# Mutating a nanobody against an ArsR/SmtB family metalloregulator

The nanobody covered a largely helical surface of its target, where acidic side chains lay among small hydrophobic patches and histidines. The target was an ArsR/SmtB family metalloregulatory transcription factor from Chloroflexota. Every structure and binding outcome here came from prediction, not measurement.

Target sequence: MNPVQLDADRLAAMLRALSNPVRLEIIRTLAHVGEQQCIDLTRETDLAQSTVSEHLRVLKDAGLIQPCGPGPRSGYCIRADALLWLKQALIAL

Starting nanobody: QVQLQESGGGLVQAGGSLRLSCAASGSGGSVFRDGWYRQAPGKQRELLASITKGGRAYYADSVKDRFTISRDNAKNTVYLQINSLKPEDTAVYYCNSIDITNPDGLDDYWGQGTQVTVSS

Predicted structure:
């Protein structure tokens, strides 16, 4: 069984999520601050809350970040396992 | 267009301190993250510290005991306090700003640099 073929939908979804400069900077910010830290990006930027929420939804649906902290307005943190998987998938191309 | 101007560099003796300033002017998008870099002759430019608009800071391991980044949003100015300076800190120091111009785009601005020279 070829692992690359089985995971092609996952790889494509991640690449689509990252094909935006703003989402790339969100990922860099979450990775820089700490892989275990929960960050409320509406407090860290002056982008409109709806704009930030849409970017975060796209990254979450692609499995790159996860919600964390208590309550419905909790922040997000990086999924380090997903980033590692993505790096390995790109190497295998 | 945003213009970045560094200031605060100069000649200082080892063990001393400087406060570098990066003032932003002009029209542009919304600041997302600012940073300070340095480049010594013959070396690659290195990231020293960055700060989000909301004040969350990151530091390179090589400097996190001695350098502090901060920002004054009212003045559109970012600072780098550099303490306990050593001759190996001699470099041109650059500020950088990542601005969001629209929900799908950003701009990356750089200043022209300010020289820091540390003598023994």
């Amino acid at each position: 069984m070829n692992p690359v073929q089985l995971d092609a939908d996952r790889l494509a979804a991640m690449l689509r999520a990252l094909s935006n400069p703003v989402r790339l900077e969100i990922i860099r910010t979450l990775a820089h601050v700490g892989e275990q830290q929960c960050i409320d990006l509406t407090r860290e930027t002056d982008l409109a809350q709806s704009t930030v929420s849409e970017h975060l939804r796209v990254l979450k649906d692609a499995g790159l970040i996860q919600p964390c902290g208590p309550g419905p307005r909790s922040g997000y943190c990086i999924r380090a396992d997903a980033l590692l998987w993505l790096k390995q998938a790109l190497i295998a191309l | 267009q945003v213009q970045l101007q560094e200031s605060g560099g100069g000649l200082v003796q080892a063990g001393g301190s400087l406060r570098l300033s990066c003032a932003a002017s002009g029209s542009g998008g919304s600041v997302f993250r600012d940073g300070w870099y340095r480049q010594a002759p013959g070396k690659q430019r290195e990231l020293l510290a960055s700060i989000t608009k909301g004040g969350r800071a990151y530091y390179a391991d090589s400097v996190k005991d001695r350098f502090t980044i901060s920002r004054d949003n009212a003045k559109n100015t970012v600072y780098l306090q550099i303490n306990s300076l050593k001759p190996e800190d001699t470099a041109v120091y650059y500020c950088n700003s990542i601005d969001i111009t629209n929900p799908d785009g950003l701009d990356d601005y750089w200043g022209q640099g300010t020289q820091v020279t540390v003598s023994s």

Residues are numbered sequentially along each chain, not by an antibody scheme. Initially, the binder's CDR1 met target E25, T29, T45 and D46, CDR2 met target H32, E44 and D46, and CDR3 stretched from target N20 to H55. All mutations were in the binder, and each mutant was built on and compared with the current lead.

## 1. Y58E and L106F

Combining Y58E with L106F was predicted to weaken binding greatly. Binder Y58 had rested against target H32, and binder L106 against target P21 and E25. The mutant could not be placed reliably, so neither mutation could be singled out.

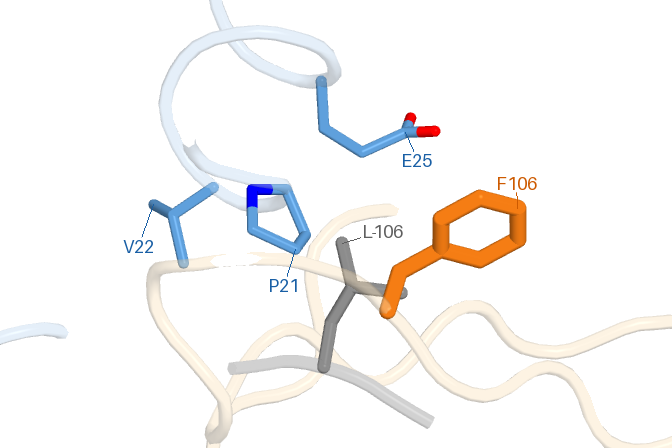
L106F overlaid on the earlier pose, with the old side chain gray, the new one orange, and target P21, V22 and E25 blue. The close-ups each come from a single predicted structure, whose polar contacts are dashed; some don't hold up in repeat predictions, and the text doesn't count them.

## 2. P103R

P103R ranked higher and became the current lead. Like proline, the CDR3 arginine lay against target T51 and hydrogen-bonded through its backbone to target H55. These unchanged contacts did not explain the gain, although a positive charge may have suited the acidic surface.

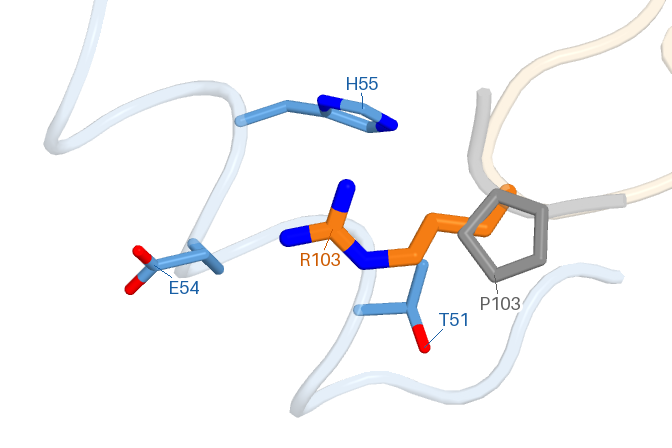
P103R with target T51, E54 and H55.

## 3. Y58G, I98V and D108R

Together, Y58G, I98V and D108R were predicted to strengthen binding, and all were carried forward. Binder D108 had lacked a stable contact, whereas R108 formed a salt bridge with target E25, which binder V98 also still contacted. Binder G58 only grazed target H32 and V33, but other residues engaged: binder L47 settled against target H32, binder S50 hydrogen-bonded to it, and the binder A57 backbone bonded to target Q37. Charge pairing and a closer CDR2 fit may both have contributed.

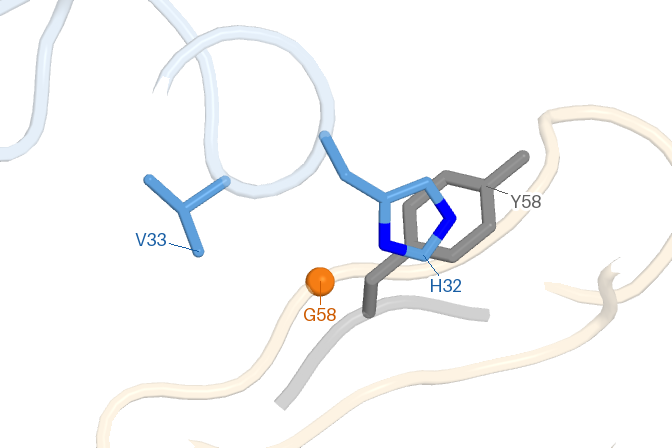
Y58G with target H32 and V33.

## 4. T101N

The T101N mutant ranked far lower. Binder T101 had made no lasting contact, and asparagine only brushed target L47. Target H55 lost its hydrogen bond to the binder R103 backbone and gained one to binder D104, suggesting an unfavorable rearrangement of CDR3.

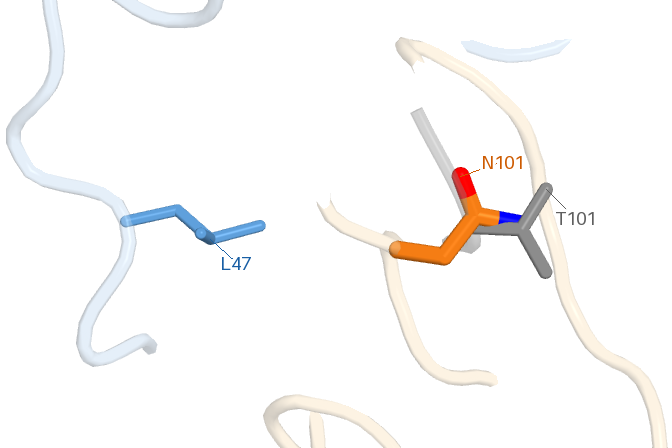
T101N with target L47.

## 5. G29K, S50G and I100M

G29K, S50G and I100M sharply diminished predicted binding. Binder M100 kept isoleucine's contacts with target V22 and L47, and binder K29 scarcely reached target D46. Glycine at binder position 50 lacked the hydroxyl that had bonded to target H32, and CDR2 also lost contacts with target Q37 and I39. A loosened CDR2 was a plausible cause.

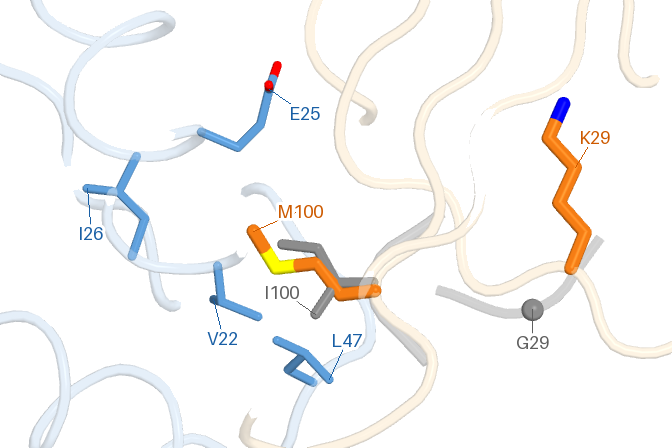
I100M and G29K with target V22, E25, I26 and L47.

## 6. G58R

G58R ranked far below the current lead. Arginine made fuller contact with target H32 and V33 and hydrogen-bonded to target Q37. However, binder G54, R56 and A57 lost hydrogen bonds to target E44, C38 and Q37, respectively. The added bulk apparently displaced the surrounding loop.

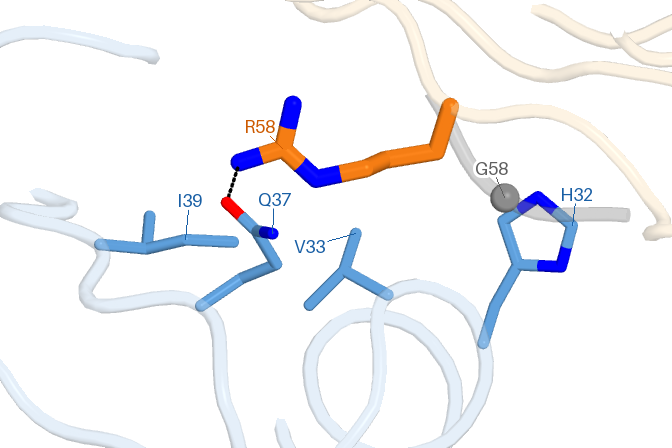
G58R with target H32, V33, Q37 and I39.

## 7. T52D, I100T and G105F

Predicted binding was much weaker with T52D, I100T and G105F, and no dependable pose emerged. Binder T52 had hydrogen-bonded to target E44, which an aspartate might repel. Binder I100 had covered hydrophobic target V22 and L47, probably a poorer setting for threonine. Binder G105 had only skimmed target V22.

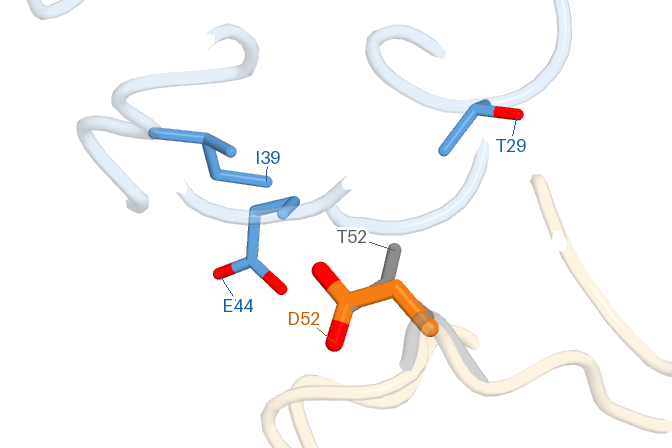
T52D overlaid on the earlier pose, with target T29, I39 and E44.

## 8. G58N and R103S

The mutant carrying G58N and R103S ranked far lower. Binder N58 pressed against target H32 and V33, while CDR2 lost hydrogen bonds to target H32, Q37 and C38. Binder S103 retained the backbone bond to target H55 but gave up contact with target T51. Either mutation could have been costly.

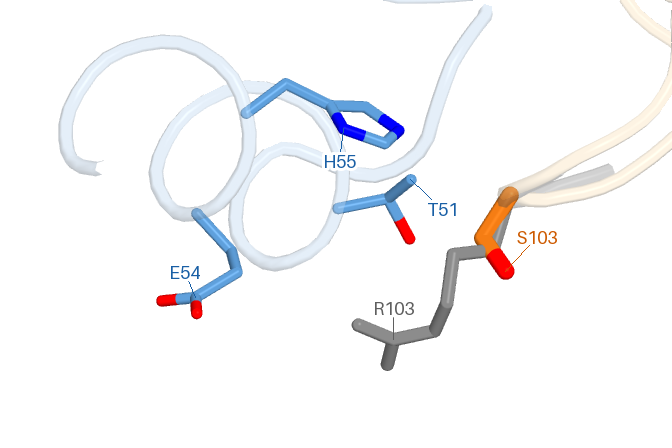
R103S with target T51, E54 and H55.

## 9. R103T

On its own, R103T was predicted to weaken binding. Threonine preserved the backbone bond to target H55 but not the contact with target T51, suggesting that arginine's reach was useful. The bond between binder A57 and target Q37 also disappeared.

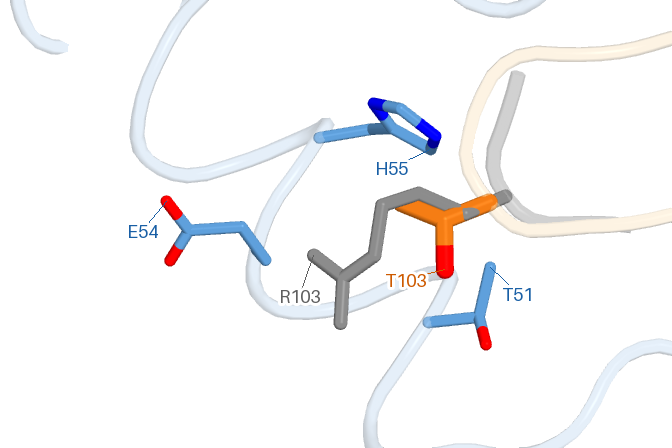
R103T with target T51, E54 and H55.

## 10. G58D and R108V

Pairing G58D with R108V greatly diminished predicted binding. Valine abolished the salt bridge to target E25 and made no stable contact instead. Binder D58 leaned on target H32 and V33, and binder A57 again lost its bond to target Q37. Both losses may have mattered.

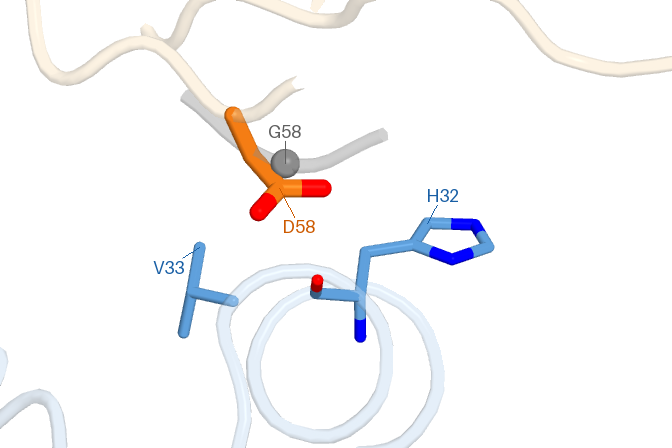
G58D with target H32 and V33.

## 11. D34T and N102S

With D34T and N102S, the mutant ranked higher and became the current lead. Binder position 34 had no persistent target contact before or after. Binder S102 grazed target V22, as asparagine had, and also target L47, while binder F32 lost contact with target I26. The contacts left the improvement unexplained.

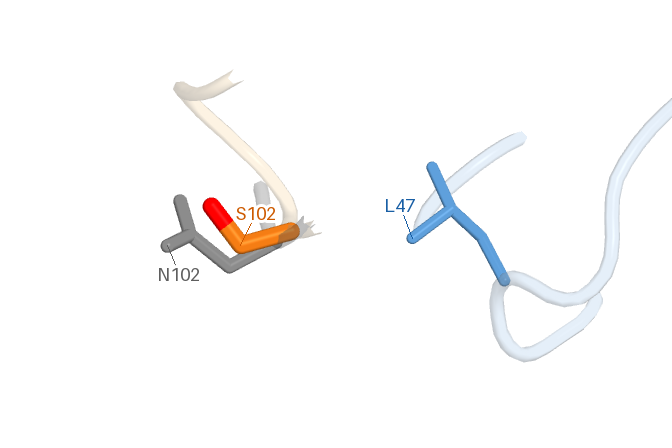
N102S with target L47.

## 12. G58R

Repeated on the new lead, G58R again ranked far lower. Arginine now lay against target H32 and hydrogen-bonded to its backbone. Binder A57 lost its bond to target Q37, and binder Y37 its bond to target R28, so the new contacts seemed to come at the expense of the wider fit.

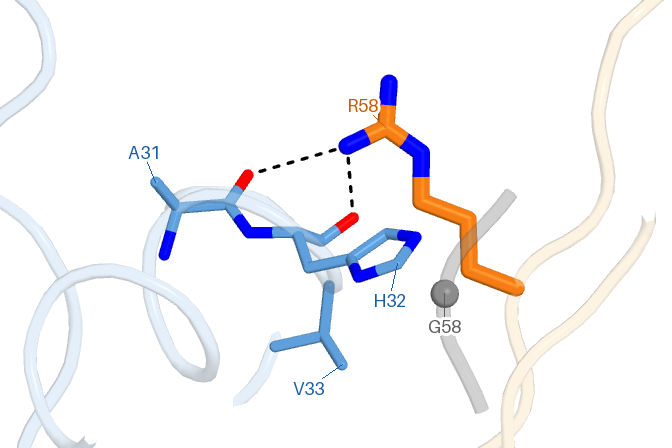
G58R with target A31, H32 and V33.

## 13. G54A and V98G

G54A with V98G was predicted to weaken binding substantially. Binder A54 kept the backbone bond to target E44, but binder G98 hardly reached target E25. CDR3 also lost contacts with target N20, T51 and H55, hinting that valine had helped support that loop.

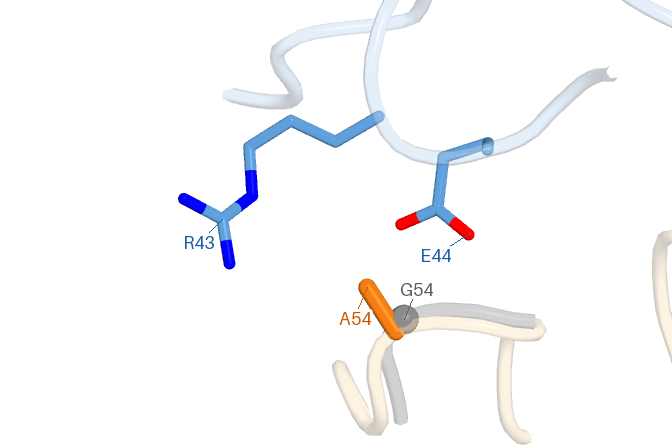
G54A with target R43 and E44.

## 14. F32L, G58V and R103V

The combination of F32L, G58V and R103V ranked far lower and yielded no trustworthy pose. Binder F32 had nestled among target E25, T29, L41 and E44, a site that leucine might fill less well. The valines altered two positions that had already appeared sensitive, so the cause remained unresolved.

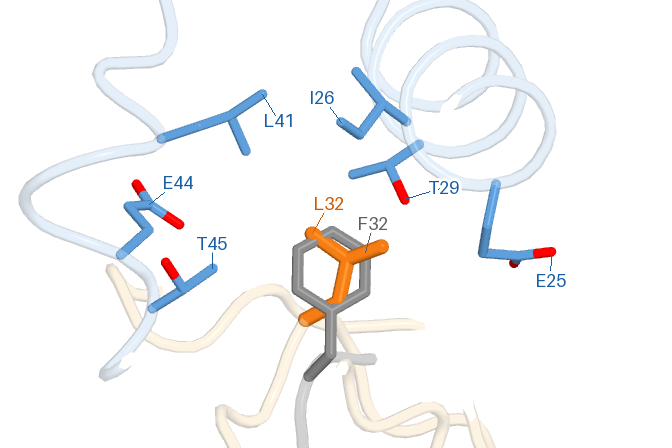
F32L overlaid on the earlier pose, with target E25, I26, T29, L41, E44 and T45.

## 15. G58Y, G105Y and R108D

Introducing G58Y, G105Y and R108D diminished predicted binding. Binder Y105, like glycine, only brushed target V22. The other two mutations restored starting residues. Binder Y58 regained its contact with target H32, but the salt bridge to target E25 vanished, as did the contacts that binder L47, S50 and A57 had gained in mutant 3.

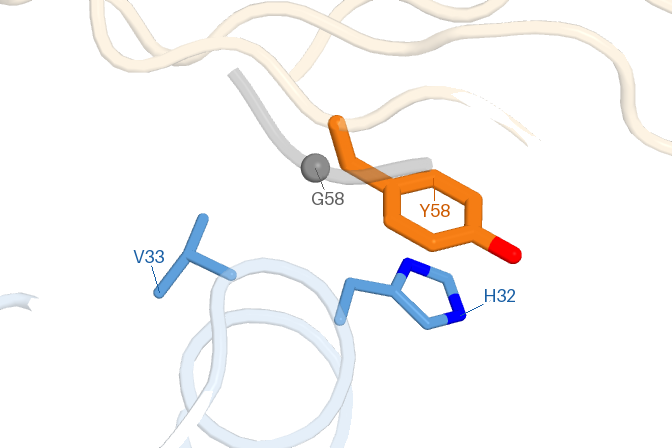
G58Y with target H32 and V33.

## 16. S50L, G54D and D104S

The S50L, G54D and D104S mutant ranked far lower, and its pose shifted. Binder L50 contacted target T29 and H32 but could not supply serine's hydrogen bond, and binder S104 lost the bond to target N20. Binder D54 grazed target I39, D40 and R43, while binder F32, T52 and K53 lost interactions with target E44, possibly through repulsion between the acidic groups.

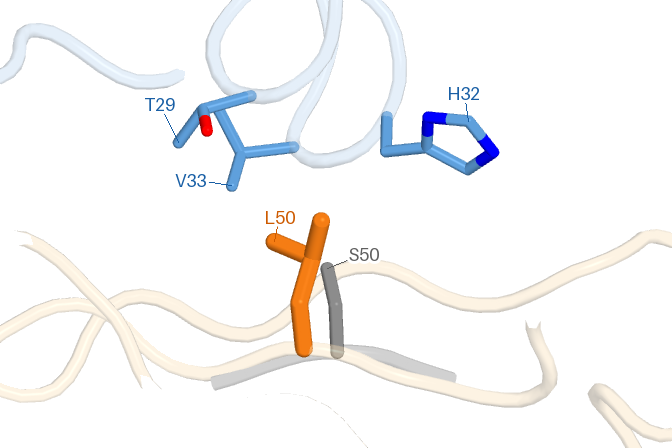
S50L with target T29, H32 and V33.

## 17. F32Y, K53L and G105F

F32Y, K53L and G105F were predicted to weaken binding severely, leaving the pose uncertain. Leucine could not reproduce the salt bridge from binder K53 to target D46. Tyrosine added a hydroxyl to the ring that had met target L41, and phenylalanine added bulk near target V22. Any of these could have contributed.

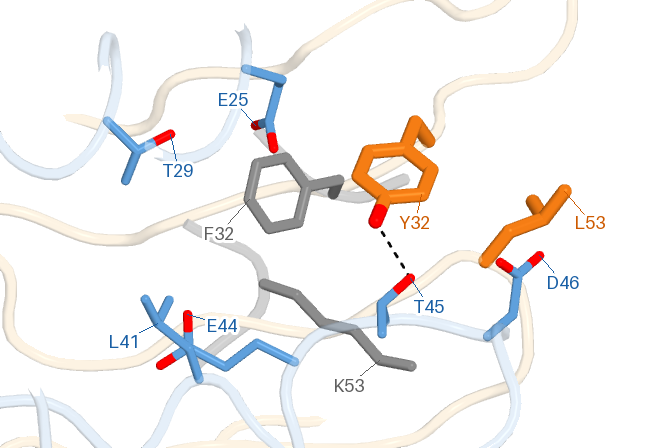
F32Y and K53L overlaid on the earlier pose, with target E25, T29, L41, E44, T45 and D46.

## Final design and target preferences

Mutant 11 was the best overall and ranked far higher than the start, with a confidently predicted interface. It carried D34T, Y58G, I98V, N102S, P103R and D108R.

Final nanobody: QVQLQESGGGLVQAGGSLRLSCAASGSGGSVFRTGWYRQAPGKQRELLASITKGGRAGYADSVKDRFTISRDNAKNTVYLQINSLKPEDTAVYYCNSVDITSRDGLDRYWGQGTQVTVSS

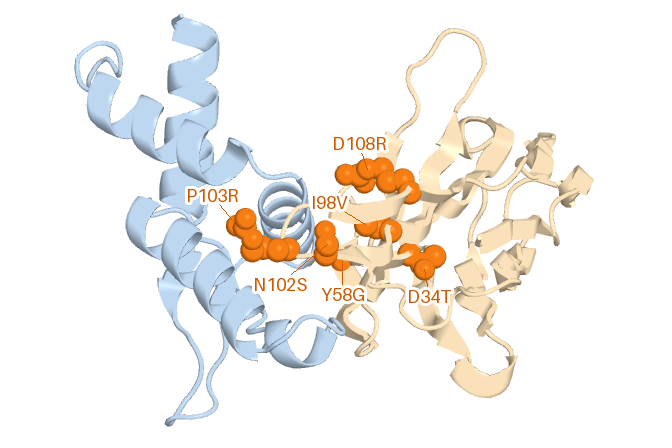
The final complex, with the target pale blue, the binder pale orange, and side chains that differ from the start as orange spheres.

The predictions favored positive partners for the target's acids: binder R33 and R108 at target E25, and binder K53 at target D46. Hydrophobic side chains supplied much of the packing, with binder F32 near target T29 and L41, binder I100 on target V22 and L47, and binder V98 and L106 along target E25. Arginine was the preferred residue tried at binder position 103, beside target T51 and H55.

They also favored a close-fitting CDR2, with small hydroxyl residues at binder positions 50 and 52 bonding to target H32 and E44, and glycine at binder position 58. Every reliably placed mutant that replaced this glycine lost the bond from binder A57 to target Q37.

The clearest mutations to avoid were G58R, T101N and R103T, each tested alone. Combined mutants argued more tentatively against adding acids to CDR2, removing salt bridges or shrinking the hydrophobic residues. Extra contacts from one side chain were not favored when they cost the surrounding loop its hydrogen bonds.